# Tuning a minibinder against RecX

The starting design is a helical minibinder of 66 residues, directed at the regulatory protein RecX from Mahella. All structures and binding changes described here come from computer prediction, not from measurement.

Target: MHKRSQPPSAEALLLKFLSYRQRSRHEIEQYLRNKGCADEDISDLINKYQDMGYINDSAFADMWIRERMRFNPKGYAAICAELYAKGVDRDIIDQAWREAQIDERGIARELIERRFDKHDKEAMPKAMAFLIRRGFNRSMAYAIVKNFFVEGTEDDR

Starting binder: MSEREIRDLAYELEQLLRRLPLLLAVAALEPGGDSVPEEIEELLRAMFRVLKRLRQFRREERRRRR

Predicted structure:
Amino acid sequence: MHKRSQPPSAEALLLKFLSYRQRSRHEIEQYLRNKGCADEDISDLINKYQDMGYINDSAFADMWIRERMRFNPKGYAAICAELYAKGVDRDIIDQAWREAQIDERGIARELIERRFDKHDKEAMPKAMAFLIRRGFNRSMAYAIVKNFFVEGTEDDR
Amino acid sequence: MSEREIRDLAYELEQLLRRLPLLLAVAALEPGGDSVPEEIEELLRAMFRVLKRLRQFRREERRRRR
């Protein structure tokens, strides 16, 4: 029996790539293309494993949102940008976000409470910038920051 | 709070269970692959750890309800 080290097949590469975590369709296309797989083989494999339920951008988006909220909470704009960079369609992102029932205001409030002192009014612009960078929209960020710094002062009266 | 812990454990187990058919399929396609049996063993160990945590959690819940 002739034995020599052979490169893995495109299918073996795909299955191994999927075994580490769920992947977006776009991630799979880029990965297999970078491995030198022919476009026809990539298309055929994606169709096959999509039909079997192993390639599913909705499931990928759900996984992504869960992992972010568990380990590094962010607002909608940041999550949407990350999923969009992974090639997930906007409609899929929005549906996954809706289904996750994220308490976005609660997350933003907790992030501010952990990092800022409500009596340090000079920090309000920094708190605002922090929430914007974490993906919270401007009106939500303003409401959270105002409530945290202004109502804290009123409570001290 | 306890229900969040159960949901987190169930999610973790679901992710581990998803990996097993994929690793088995790799083994079928690449029978000379040395790392796949080791990866399956590690996956099974991870699953048992999740189950152990679930049993411990349920024992703690029963004590609190007395």

The binder's first helix lies along RecX. Its L22, L23, V26 and L29 cover a stretch of target helix from E11 to S19, its R18 and R19 hydrogen-bond to the target backbone, and its Y11 rests on target R66. From the second helix, binder E39 forms a salt bridge with target K16.

Each variant is built on the current lead, initially the starting design. Mutations always refer to the binder.

## 1. L23W/A25N/V26A

Binder L23 touches target S19, A25 grazes target L15, and V26 sits against target L15 and K16. The mutations render the binder far less potent in the prediction. No reliable pose emerges, so the effects of added bulk, added polarity and a trimmed side chain cannot be separated.

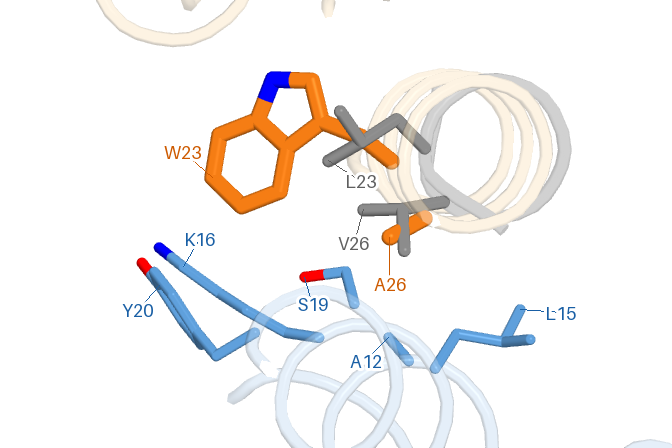
V26A and L23W near target L15, K16 and S19, with old side chains in gray, new ones in orange and target residues in blue. Dashes in these pictures mark polar contacts in a single prediction; a bond that most other predictions lack is treated as absent in the text.

## 2. Y11W/R18K/L29N

Binder Y11 rests on target R66, R18 contacts target Q22 and the backbone of target L18, and L29 meets target E11. Swap in these mutations and the binder ends up weaker by prediction. Its placement is uncertain, leaving no contacts to explain the loss.

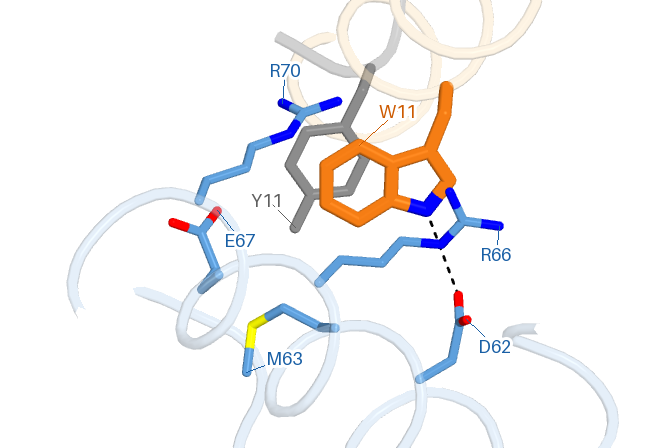
Y11W near target M63, R66 and E67.

## 3. R18Y/A25G/V26D

These mutations replace binder R18, beside target L18 and Q22, and both binder residues near target L15. They probably impair binding severely, and the model finds no convincing pose. Glycine tends to destabilize helices and aspartate is costly to bury, so either could contribute.

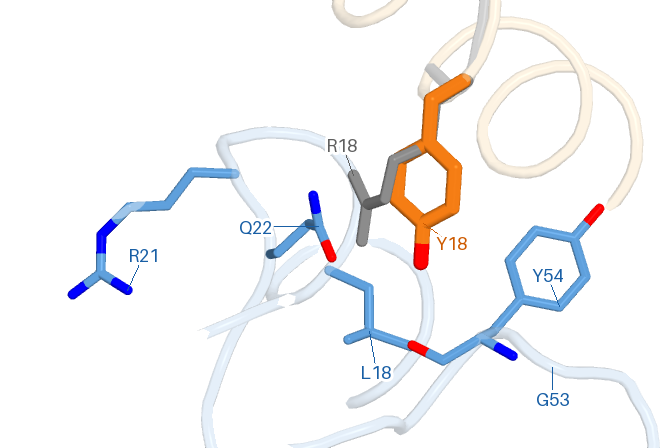
R18Y near target L18, Q22 and Y54, with the variant laid onto the earlier design's pose.

## 4. V26L

Binder V26 lies against target L15 and K16. Predicted binding by the V26L variant surpasses that of the current lead. Leucine keeps both contacts and adds target A12, while binder A25 settles against target L15. Its longer reach and greater preference for helices plausibly give a snugger fit. V26L is carried forward.

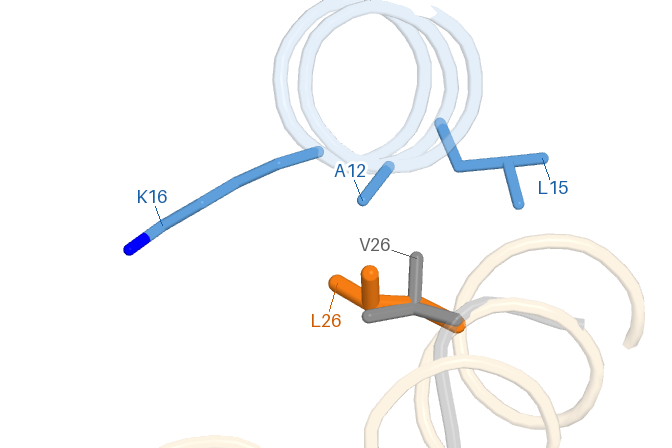
V26L with target A12, L15 and K16.

## 5. Y11K

The ring of binder Y11 leans on target R66. Y11K renders the binder less potent in the model. Lysine still touches the arginine but brings a positive charge close to it, so repulsion is the likely cause.

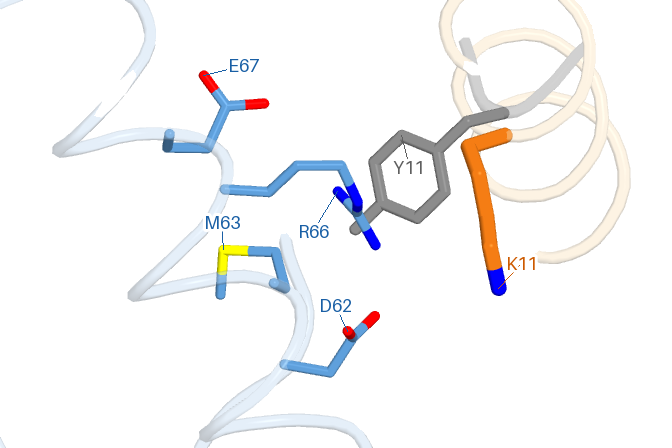
Y11K near target M63, R66 and E67.

## 6. Y11R/R18M/L23F

In the current lead, binder Y11 meets target R66, R18 contacts target Q22 and the backbone of target Y54, and L23 touches target S19. With these swaps, the binder is expected to end up much weaker. There is no dependable pose. Arginine may repeat the charge conflict of variant 5, though the other mutations could matter as much.

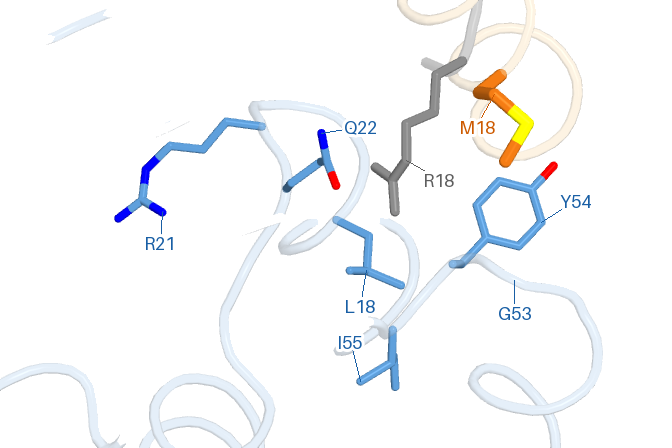
R18M near target L18, Q22 and Y54.

## 7. Y11F/L26E/L29I

Binder Y11 contacts target R66, L26 covers target A12, L15 and K16, and L29 touches target E11 and A12. This combination probably impairs binding greatly. The model cannot place the binder with confidence, but a charge on the largely nonpolar patch beneath binder position 26 is a reasonable suspect.

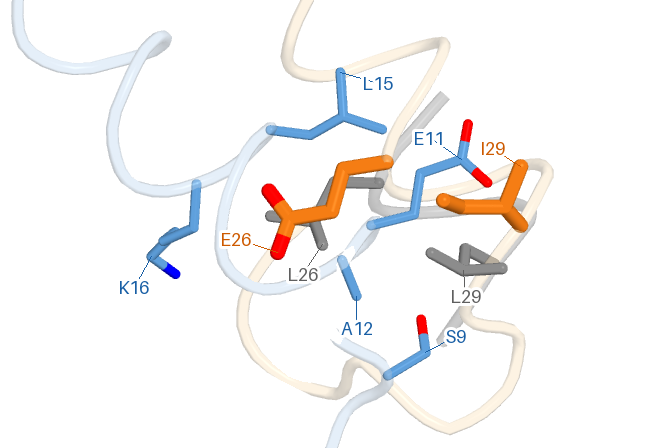
L29I and L26E near target E11, A12, L15 and K16.

## 8. Y11F/L29G/E30K

Binder Y11 sits on target R66, L29 on target E11 and A12, and the loop residue E30 on target P8 and A12. Computed binding by this variant trails that of the current lead. Phenylalanine keeps target R66 and adds M63, but neither glycine nor lysine holds a steady contact, and binder A25 leaves target L15. The loss probably arises where the helix meets the loop.

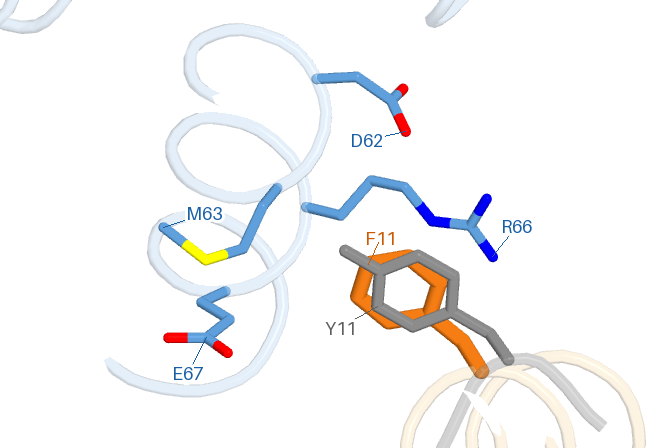
Y11F with target M63 and R66.

## 9. R19I/L26I/E39K

Binder R19 hydrogen-bonds to the backbone of target S19, L26 spans target A12, L15 and K16, and E39 now only brushes target K16 and Y20. The mutations render the binder far less potent by prediction, with no trustworthy pose. Isoleucine cannot make arginine's side-chain hydrogen bond, and the new lysine could repel target K16, but neither effect is isolated.

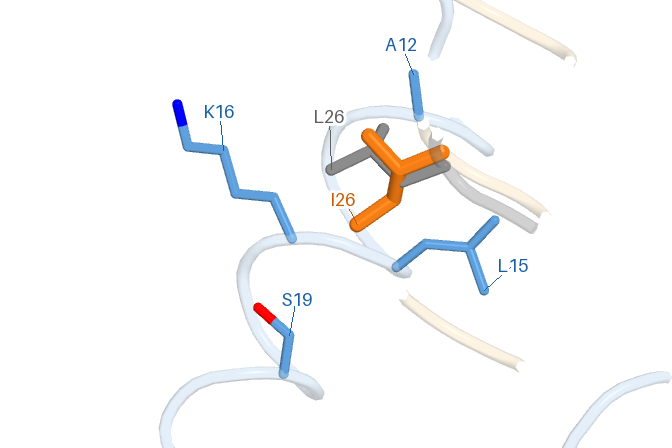
L26I near target A12, L15 and K16.

## 10. A25L

The small binder A25 touches target L15. Swap in leucine and the binder is predicted to bind much like the current lead. The larger side chain finds no new partner, while binder Q15 loses a hydrogen bond to target Q22 and binder E30 leaves target P8. Bulk alone seems to offer little here, and alanine stays.

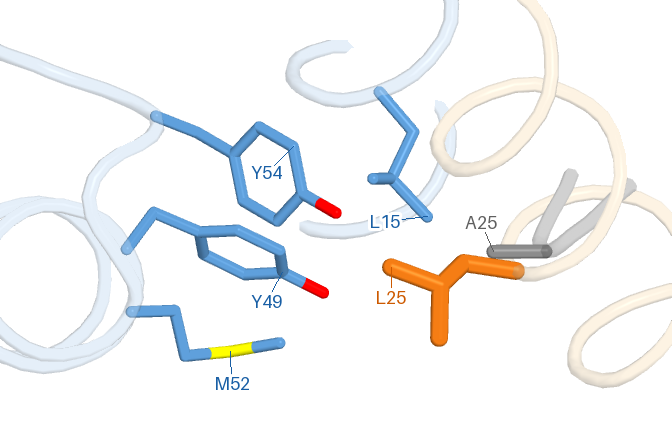
A25L near target L15, Y49, M52 and Y54.

## 11. D8Y/E12D/A25M

Binder D8 has no steady contact, binder E12 forms a salt bridge with target R70, and A25 touches target L15. Together these mutations probably improve binding. The new tyrosine lies against target R70, and the aspartate preserves the salt bridge. Methionine, long and flexible, reaches past target L15 to Y49, M52 and Y54, a hydrophobic cluster that leucine did not engage. Both new sets of contacts could contribute, and all three mutations are carried forward.

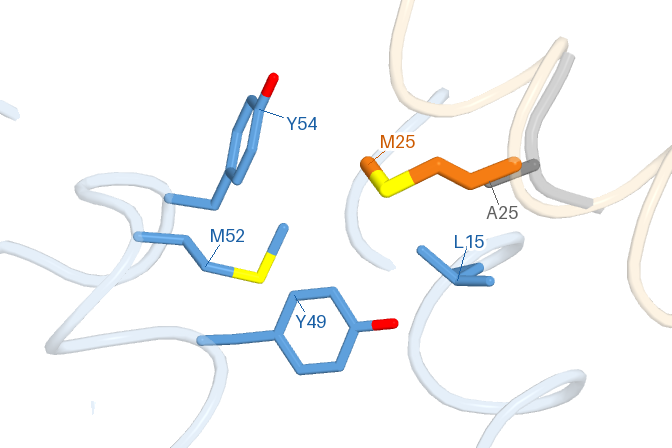
A25M with target L15, Y49, M52 and Y54.

## 12. Y11D

Binder Y11 still rests on target R66. Modelled binding by the Y11D variant resembles that of the current lead. Aspartate forms a salt bridge with the arginine, and the backbone of binder Y8 gains a hydrogen bond to target R70. These gains may simply offset the lost ring contact. The mutation is not adopted here.

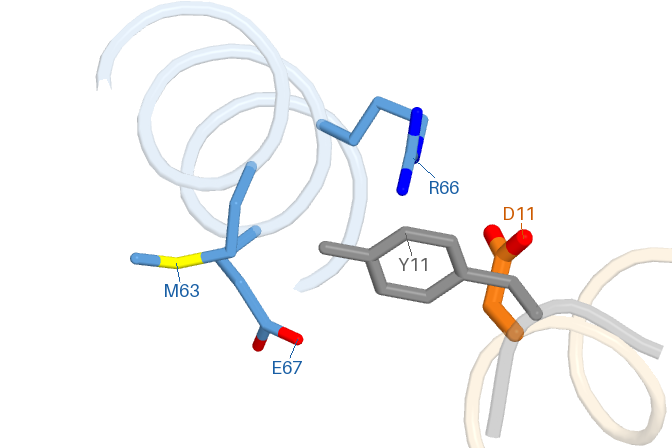
Y11D near target M63, R66 and E67.

## 13. R18Q/L29N/E30M

Binder R18 contacts target Q22, and L29 meets target E11 and A12. Binder E30 touches target P8 and A12 and hydrogen-bonds to the backbone of target S9. The mutations render the binder much less potent in the model. Glutamine only skims target Q22 and Y54, asparagine lies against target E11 and L15, and methionine merely grazes target A12. Loosening two parts of the interface at once may explain the large drop.

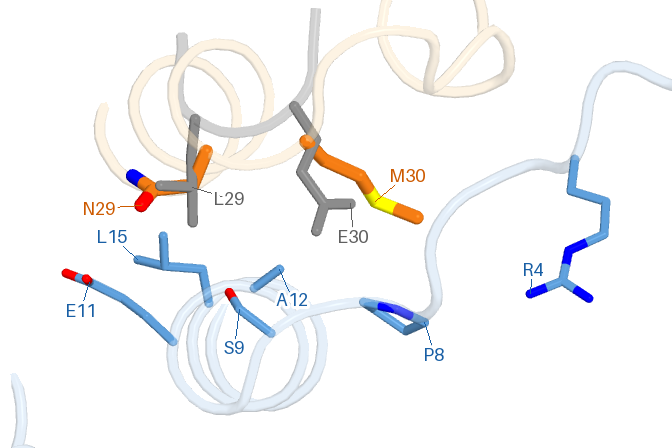
L29N and E30M near target P8, S9, E11, A12 and L15.

## 14. L26F

Binder L26 covers target A12, L15 and K16. Swap in phenylalanine and predicted binding ends up about the same. The ring meets the same residues, and binder L29 additionally reaches target L15. The patch apparently accepts a larger hydrophobic group without rewarding it, and leucine stays.

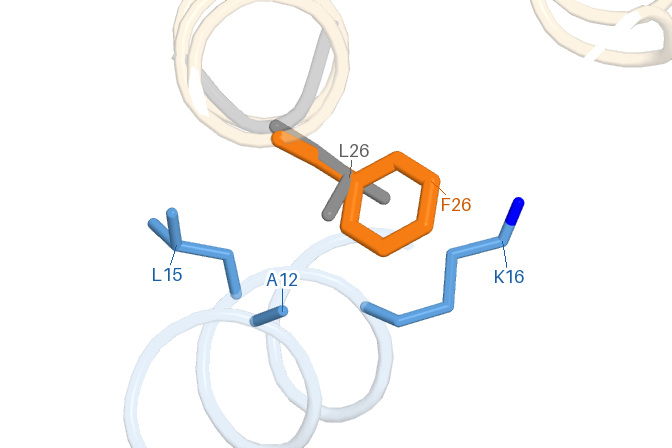
L26F with target A12, L15 and K16.

## 15. Y11W/L22F/M25L

Binder Y11 contacts target R66, L22 sits on target L18, S19 and Y54, and M25 reaches target L15, Y49, M52 and Y54. This set probably makes little difference to binding. Tryptophan adds target M63 and a hydrogen bond to target E67, and phenylalanine adds target L15, but leucine retains only target L15. Gains and losses may cancel, and the current lead stands.

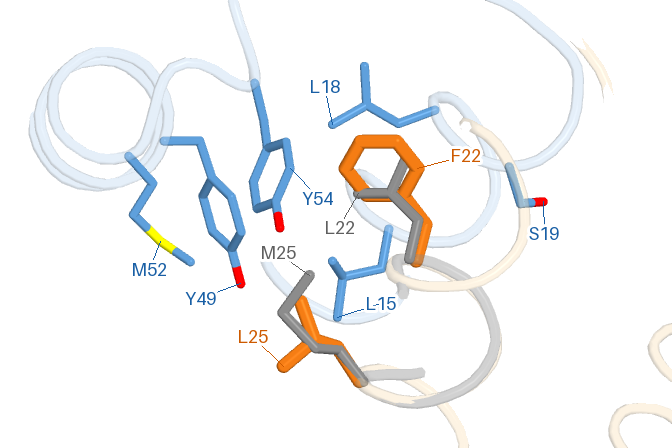
L22F and M25L near target L15, L18, Y49, M52 and Y54.

## 16. Y11D/R18F/G33N

Binder Y11 touches target R66, R18 touches target Q22, and the loop residue G33 has no steady partner. Predicted binding by this variant surpasses that of the current lead. Phenylalanine nestles against target L18, Q22 and Y54. Binder D11 and E14 both form salt bridges with target R66, and the backbone of binder Y8 hydrogen-bonds to target R70.

Because Y11D alone changed little and the new asparagine makes no steady contact, the ring's hydrophobic fit is the likeliest source of the gain, although R18F is never tested alone. All three mutations are kept.

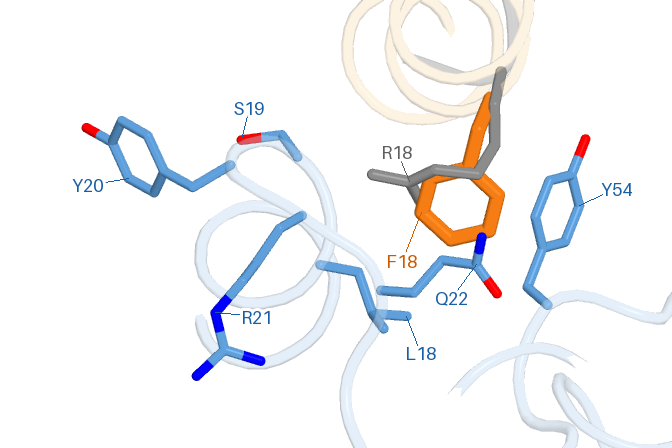
R18F with target L18, Q22 and Y54.

## The final design

Variant 16 is the best overall, with a confidently modelled interface and far better predicted binding than the start. It carries D8Y/Y11D/E12D/R18F/A25M/V26L/G33N.

Final binder: MSEREIRYLADDLEQLLFRLPLLLMLAALEPGNDSVPEEIEELLRAMFRVLKRLRQFRREERRRRR

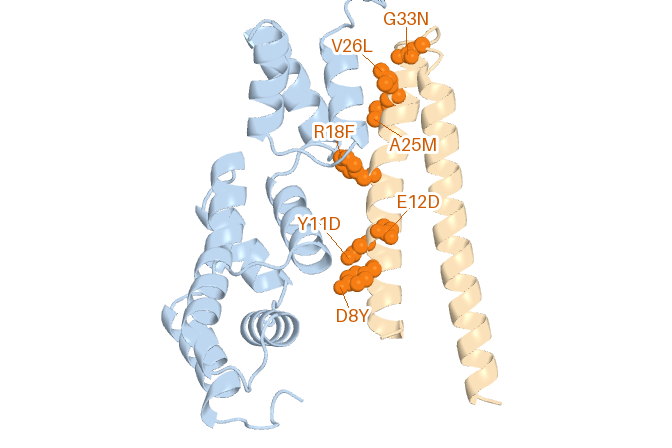
The whole final complex, with the target in pale blue, the binder in pale orange and side chains that differ from the start as orange spheres.

## What RecX wants from a binder

The predictions favor a hydrophobic helix face over target A12, L15, L18 and Y54. Binder position 26 has the clearest evidence: leucine outperforms valine, and phenylalanine does about as well as leucine. The best design also has phenylalanine at 18, leucine at 22, 23 and 29, and methionine at 25 reaching target Y49 and M52. The choices at 18 and 25 are supported only in combination, and a variant with tyrosine at 18 fared poorly.

Around target R66 and R70, the model favors acidic or aromatic partners, supplied by binder Y8, D11, D12 and E14. Elsewhere, the best design retains binder R19 for the backbone of target S19, E30 against target A12, and E39 opposite target K16.

The predictions argue against a positive charge at binder position 11. More tentatively, since these mutations came in groups, they discourage alanine or an acid at 26, glycine or asparagine at 25 or 29, a large ring at 23, and replacing E30.